Engineer: A leucine sits right after a cysteine in a loop near the end of this target, a redoxin domain-containing protein, and our 65-residue minibinder lies against both.

The target sequence is: MATALLLATVTVSYARAQGTVGDFTVQKTGGGSASLSAYNGQKAVVVVFMNPACAYTRLYQERLAALNSAYSGKGVQFMFVNVPINLDGAEGSGGSLATFTDDGAASAALGVSKTTEAVVLQPAGSGFAVRYRGAIDDNPQVASGVQQHYLQQVLDNVLAGRPAGVADKRAAGCLIKR

The starting binder is: DKEFLDFMIKKFKEYDQLQAVDILKRLKKGEGITKEELQYFEDFIKFRPEDDFDDVLKYLKKRLR

This is the structural model for those sequences.
């Protein structure tokens, strides 16, 4: 009796405890700030951390812009956030997709350690449920070689009121500075 | 050891892998590699099966902290 109850209880508690985040604030590159809670009227929020010195940020630039264009009219808010990475003395020449900056606090709050690791958040009560944390797709190096569009699959499912349907997939990316 | 690391630094510069270059320079100074840093290299190499990186990964695993 006790053994079966323990296993069921642990499984449910573990899933729920890992699935929520509190509010955080990021700076806008043009001045001012935005908090995650400002987007509690959206159907979902997608957070992607970036750095122009990171090759993965550059490789995903066009694909992320296309996803933003495809989903922003469907109640999905993208937050593209510049962060420092573990790279001394180098400055990249990346694209202009990121409109926010953060010193690492937002990435820590989301449990994200790498650029281009995407987080899908959905408003849930007084906070946000984490629906997905992982790779954008299955081929960071070559867009035409993508066979599994993980982030798109997650967004379609969440917008339809379904679970994410994709287990977290390990992303390739540059290590965010701690 | 230093000649191998200099070769690796040159090669990863050619791939525009600036974070990898920084890690390799720290290894050259005698520091070790973290699990997260090793994973960075593993993830990069995974998508380049036609390149011969077996010796690189073997070396990096010996330097794990």
């Amino acid at each position: 009796m006790a053994t079966a109850l323990l296993l069921a209880t642990v499984t449910v508690s573990y899933a729920r405890a890992q699935g929520t985040v509190g509010d955080f604030t990021v700076q806008k590159t043009g001045g001012g700030s935005a908090s995650l809670s400002a987007y509690n009227g959206q159907k979902a929020v997608v957070v992607v951390f970036m750095n122009p010195a990171c090759a993965y940020t550059r490789l995903y630039q066009e694909r992320l812009a296309a996803l933003n264009s495809a989903y922003s009219g469907k109640g999905v808010q993208f937050m593209f956030v510049n962060v420092p990475i573990n790279l001394d003395g180098a400055e990249g020449s990346g694209g202009s997709l990121a409109t926010f900056t953060d010193d690492g606090a937002a990435s820590a709050a989301l449990g994200v350690s790498k650029t281009t690791e995407a987080v899908v958040l959905q408003p849930a009560g007084s906070g946000f449920a984490v629906r997905y944390r992982g790779a954008i797709d299955d081929n960071p190096q070559v867009a035409s070689g993508v066979q599994q569009h993980y982030l798109q699959q997650v967004l379609d499912n969440v917008l339809a009121g379904r679970p994410a349907g994709v287990a977290d997939k390990r992303a390739a990316g540059c290590l965010i500075k701690r | 050891d230093k000649e191998f690391l200099d070769f690796m630094i040159k090669k990863f510069k050619e791939y525009d892998q600036l974070q990898a270059v920084d890690i390799l320079k720290r290894l050259k100074k005698g520091e070790g590699i973290t699990k997260e840093e090793l994973q960075y290299f593993e993830d990069f190499i995974k998508f380049r099966p036609e390149d011969d990186f077996d010796d690189v990964l073997k070396y990096l695993k010996k330097r794990l902290r």

How does that leucine, L175, fit into the site?

Analyst: Every structure and outcome here is computed, with each change judged from a modelled interface and nothing measured. The binder's Q19, on helix 2, hydrogen bonds to the target backbone at L175 and N86. Helix 3 runs past the target's G173, C174, R170 and P140, while the binder's loop residue D16 pairs with the target's R58.

Engineer: Call the best design so far the template. Binder residues we discuss are numbered 51 or lower, target residues higher. What happens with E to K at position 36 and E to Q at position 37?

Analyst: That candidate is predicted to bind worse. K36 rests on the target's L175 as E36 does, and position 37 still only grazes it. Losing negative charge on helix 3 may matter, but the contacts don't explain the drop.

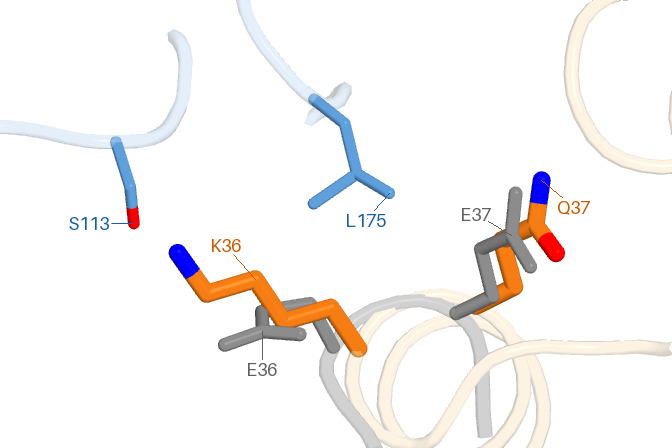
E to K at position 36 and E to Q at position 37 near the target's S113 and L175, with old side chains gray, new ones orange and target residues blue. Throughout, dashed lines are the polar contacts of just the one model drawn; the description keeps to bonds found in a majority of the models.

Engineer: And D to S at position 22, with R to N at position 48?

Analyst: Predicted affinity rises, and this becomes the template. D22 puts a negative charge beside the target's D88, whereas the small, neutral S22 nestles against L87 and D88 and hydrogen bonds to the D88 backbone. In the loop after helix 3, N48 hydrogen bonds to Q141, which R48 hardly reaches. Either swap could be responsible, and the gain comes despite L18 slipping off L87.

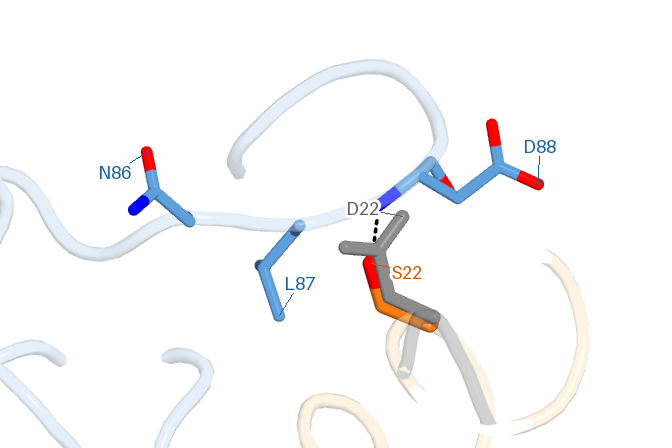
D to S at position 22, beside the target's N86, L87 and D88.

Engineer: What about F to Y at both positions 44 and 47?

Analyst: It is a far poorer predicted binder, with no reliable placement on the target. In the template, F47 lies against the target's P140 and F44 skims Y56 and Q141. An added hydroxyl may crowd these helix 3 positions or lack a partner, though I can't say which.

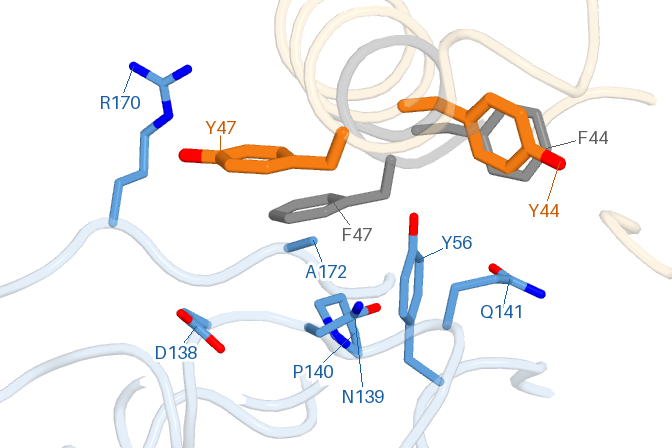
F to Y at positions 44 and 47, overlaid on the template's pose near the target's Y56, P140 and Q141.

Engineer: Take Q to E at position 19 and D to L at position 43.

Analyst: Predicted affinity falls sharply, and the binding mode becomes uncertain. Glutamate lacks the amide hydrogens that Q19 can donate to the target backbone, and leucine cannot replace the salt bridge from D43 to R170. Both losses are plausible causes.

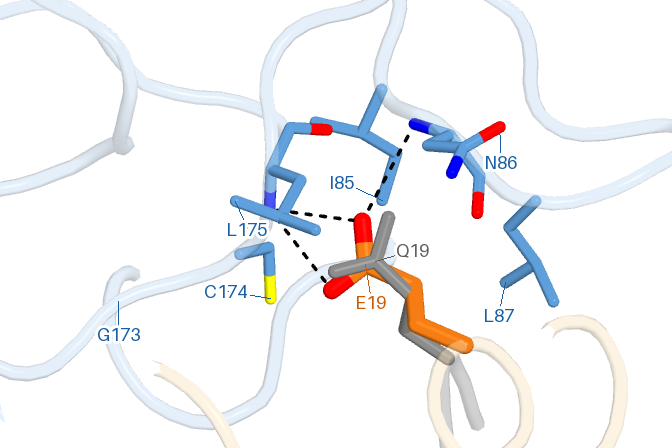
Q to E at position 19, near the target's N86, C174 and L175.

Engineer: How does Q to N at position 19 fare with N to Y at position 48?

Analyst: The pair is predicted to be very harmful, leaving no trustworthy pose. Asparagine keeps the amide but is a carbon shorter, perhaps too short to reach the backbone of N86 and L175. Tyrosine also replaces the small amide that bonds to Q141.

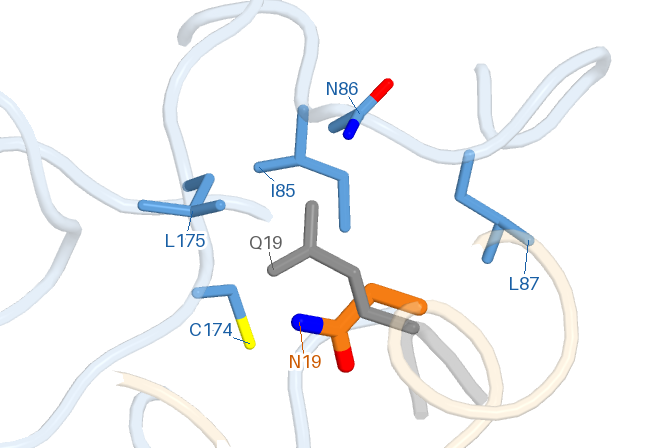
Q to N at position 19, near the target's N86, C174 and L175.

Engineer: Suppose we have Q to L at position 17 and Q to Y at position 19.

Analyst: That is predicted to bind much worse, without a settled position on the target. Q17, in a loop, only brushes A55 and Y56. Q19 fits closely against C174 and L175, where a bulky ring probably cannot reproduce its hydrogen bonds.

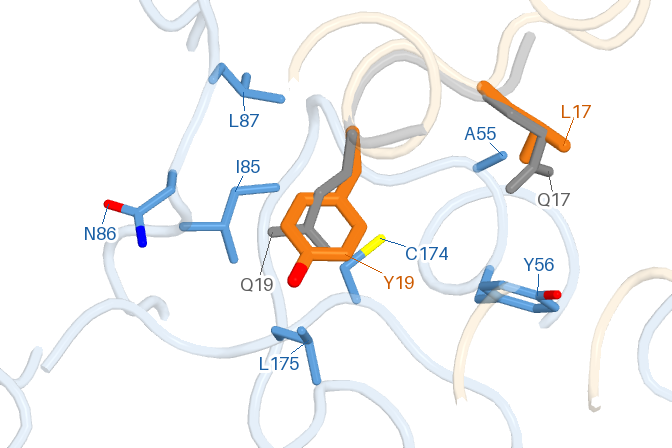
Q to L at position 17 and Q to Y at position 19, overlaid on the template's pose near the target's Y56, N86 and L175.

Engineer: On helix 3, consider E to D at position 36, Y to F at position 40 and K to E at position 46.

Analyst: This is a better predicted binder, so all three swaps enter the template. D36 still touches L175, and F40 covers G173 and C174 as the tyrosine does, suggesting the hydroxyl is dispensable. Position 46 has no lasting contact either way. Extra negative charge could suit the target's R170, but the contacts single out no cause.

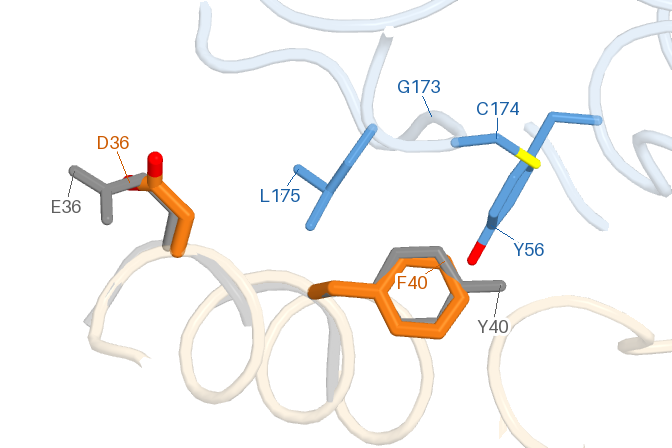
Y to F at position 40 and E to D at position 36, near the target's G173, C174 and L175.

Engineer: What comes of Q to E at position 19 alongside F to I at position 40?

Analyst: Predicted affinity falls. E19 keeps hydrogen bonds to N86 and the L175 backbone, and E37 gains one to N86, so glutamate can be accommodated here. But I40 shifts to L175, giving up G173 and C174. A flat ring may cover that stretch better than a branched chain, though the new charge at 19 could also contribute.

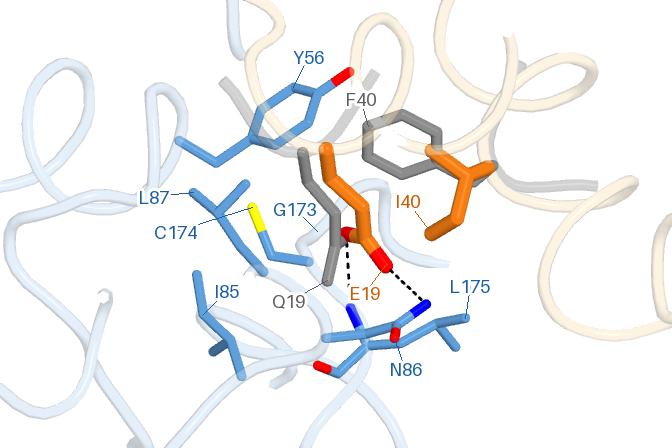
Q to E at position 19 and F to I at position 40, near the target's N86, G173, C174 and L175.

Engineer: And Q to K at position 19, with E to D at position 37?

Analyst: The candidate is predicted to bind far worse, and no dependable pose emerges. Lysine trades the neutral amide that bonds to the target backbone for a longer, charged side chain. The shorter D37 may also lose the hold that E37 has on L175.

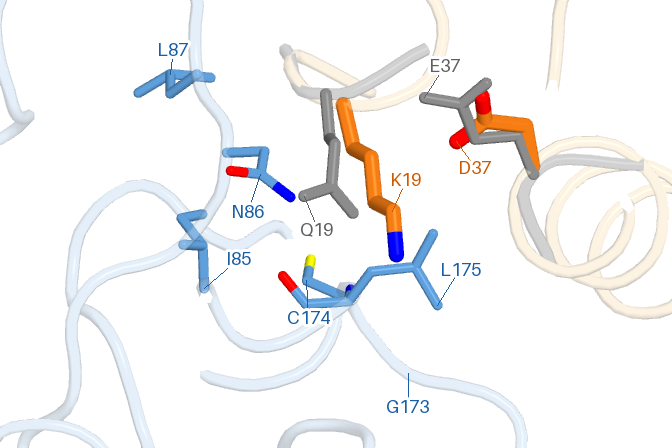
Q to K at position 19 and E to D at position 37, overlaid on the template's pose near the target's N86 and L175.

Engineer: How about L to I at position 18, F to V at position 44 and F to I at position 47?

Analyst: Together they are predicted to be very harmful. Positions 18 and 44 remain marginal contacts. F47 lies on the target's N139 and P140, but I47 moves to Y56 and Q141, and N48 stops nestling against Q141. Aromatic rings stack well on proline, so that loss may matter.

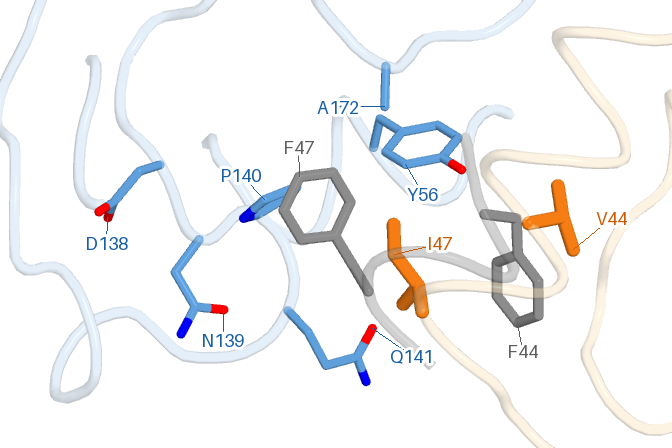
F to V at position 44 and F to I at position 47, near the target's Y56, N139, P140 and Q141.

Engineer: Take S to P at position 22, E to D at position 37 and Q to Y at position 39.

Analyst: Predicted affinity drops steeply, and the model cannot place the binder with confidence. Proline could distort helix 2 where S22 meets L87. The other swaps alter side chains resting on L175 and R170, so the blame cannot be divided.

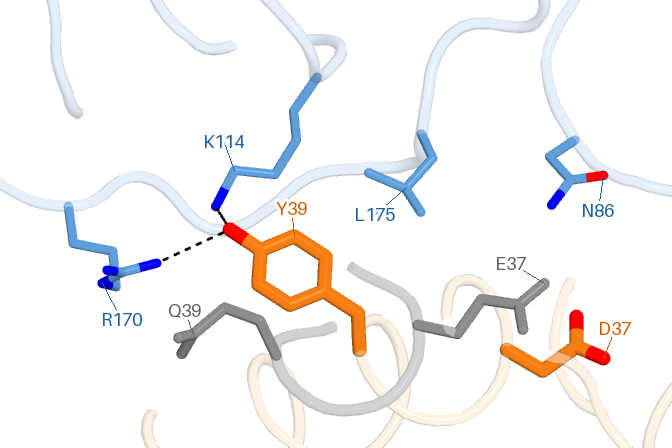
Q to Y at position 39 and E to D at position 37, near the target's K114, R170 and L175.

Engineer: What if we restore two starting residues, with S to D at position 22 and D to E at position 36?

Analyst: That makes a much poorer predicted binder. D22 still touches L87 but brings its negative charge back beside the target's D88, and repulsion is a likely cost. E36 keeps its contact with L175, although its neighbor E37 loses its own.

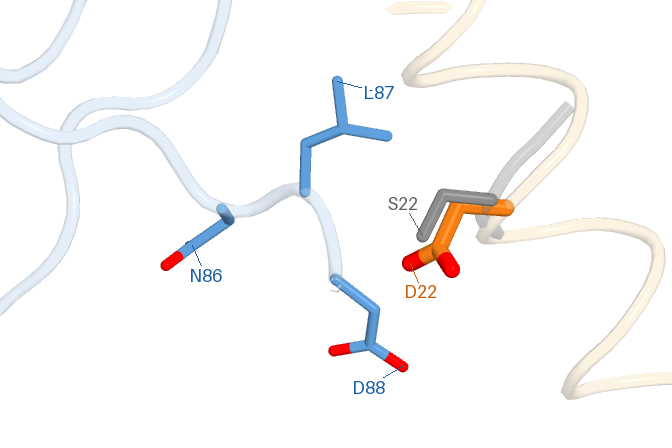
S to D at position 22, beside the target's N86, L87 and D88.

Engineer: What follows from Q to D at position 39 and N to Q at position 48?

Analyst: It is predicted to bind worse. The shorter D39 hardly reaches R170, despite their opposite charges, and the longer Q48 loses the hydrogen bond to Q141. The binder's E42 gains a salt bridge with R170, but that apparently does not compensate.

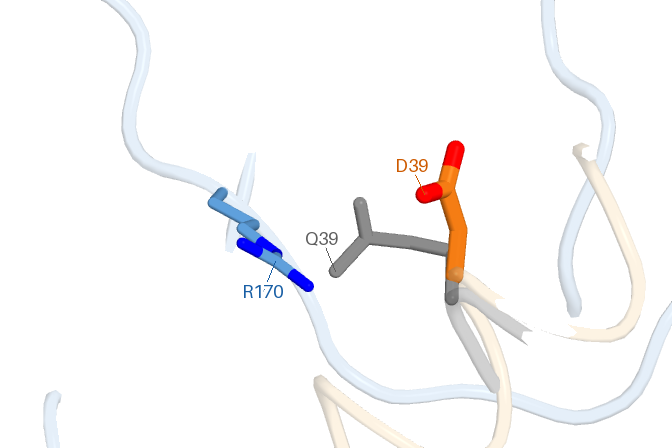
Q to D at position 39, near the target's R170.

Engineer: And Q to H at position 39, with F to L at position 44?

Analyst: Predicted affinity falls a long way. H39 leaves R170 and finds no stable partner, while L44 only skims Y56. N48 loses its bond to Q141, and F47 picks up A172, which suggests the end of helix 3 sits differently.

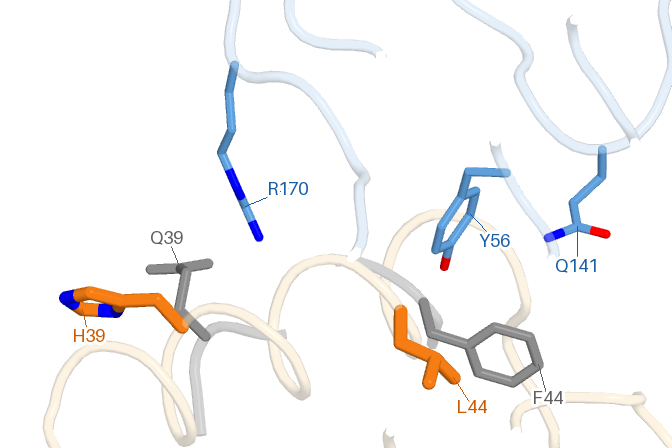
Q to H at position 39 and F to L at position 44, near the target's Y56, Q141 and R170.

Engineer: Consider D to G at position 16 and D to E at position 36.

Analyst: The combination is predicted to be harmful. G16 hydrogen bonds to the target's R58 through its backbone, but cannot form the salt bridge D16 makes. E36 still rests on L175. The lost charge pair is the more visible explanation, though neither swap is isolated.

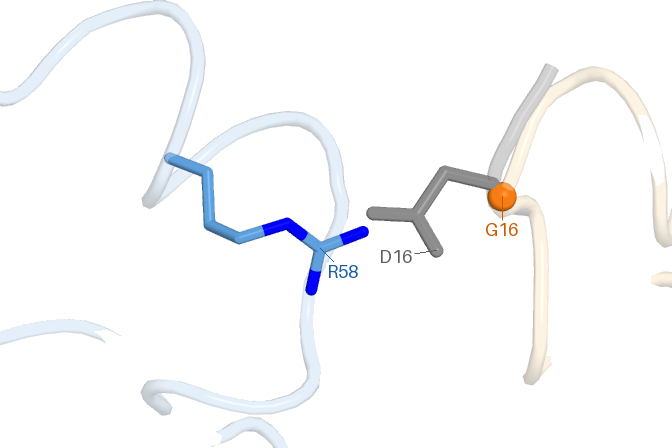
D to G at position 16, beside the target's R58.

Engineer: What about D to Q at position 16, F to L at position 40 and N to G at position 48?

Analyst: This candidate is predicted to bind much worse. Q16 reduces the R58 salt bridge to a hydrogen bond, L40 leaves G173 and C174 for L175, and G48 has no side chain to offer Q141. The binder's P49 moves against Q141, but E37 and Q39 lose their grip on L175 and R170.

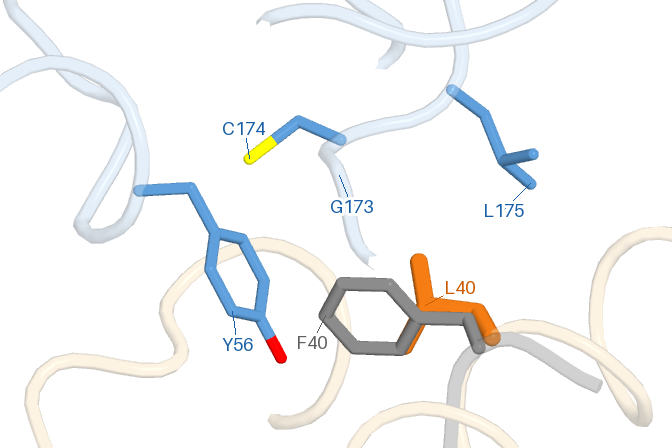
F to L at position 40, near the target's G173, C174 and L175.

Engineer: How does K to D at position 25 fare with F to L at position 40 and F to Y at position 44?

Analyst: It is a far poorer predicted binder. D25 loses the faint contact K25 has with the acidic D88, and Y44 stays peripheral. L40 again abandons G173 and C174, while Q39 comes off R170 and N48 loses its Q141 bond. The recurring shift at 40 suggests that a ring helps seat helix 3.

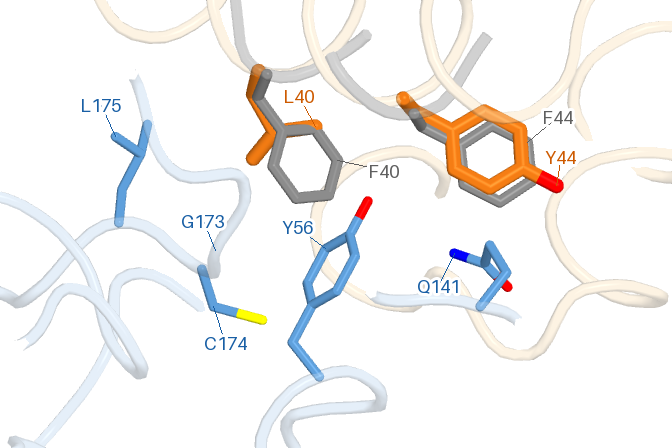
F to L at position 40 and F to Y at position 44, near the target's Y56, Q141, G173 and C174.

Engineer: And A to G at position 20, with D to K at position 51?

Analyst: These are predicted to be helpful, and both join the template. Neither position, on helices 2 and 4 respectively, has a lasting target contact before or after. Elsewhere, Q17 settles against Y56 and Q39 hydrogen bonds to K114. A small adjustment of the fold might explain this, but the effect appears indirect.

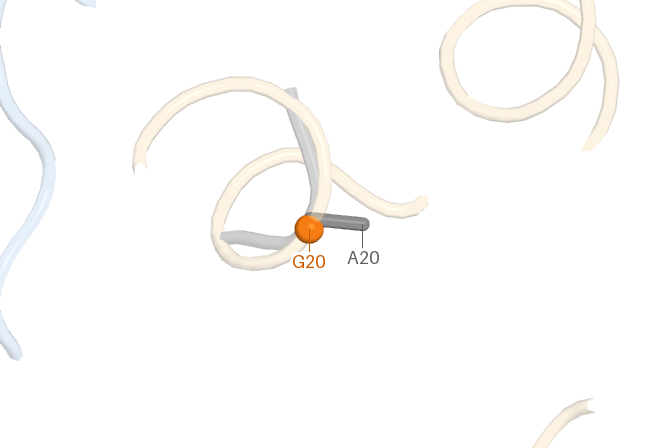
A to G at position 20, with no target residue close enough to be drawn.

Engineer: Which design comes out best overall?

Analyst: That last candidate, which is predicted to bind far better than the start and has a confidently modelled interface. In it, E46 also forms a salt bridge with the target's R170.

Its sequence is: DKEFLDFMIKKFKEYDQLQGVSILKRLKKGEGITKDELQFFEDFIEFNPEKDFDDVLKYLKKRLR

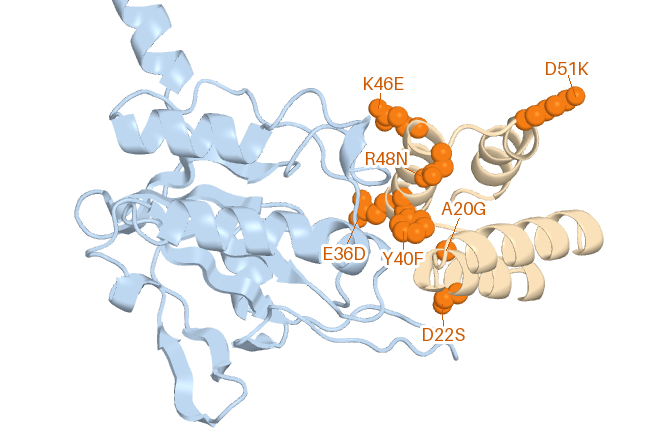
The whole final complex, with the target pale blue, the binder pale orange and side chains that differ from the start as orange spheres.

Engineer: So what does this target want from a binder?

Analyst: The predictions favor glutamine at 19, bonding to the target backbone at L175, with D36 and E37 against that leucine. They favor phenylalanine at 40 over G173 and at 47 against N139 and P140. Acids at 16, 43 and 46 meet the target's R58 and R170. Neutral polar side chains suit the rest: Q17 on Y56, S22 by D88, Q39 between K114 and R170, and N48 at Q141.

They disfavor an acid at 22, aliphatic replacements for the rings at 40 and 47, and changes to Q19, F44 or Q39. Since the swaps all come in groups, each preference for a single position remains an inference.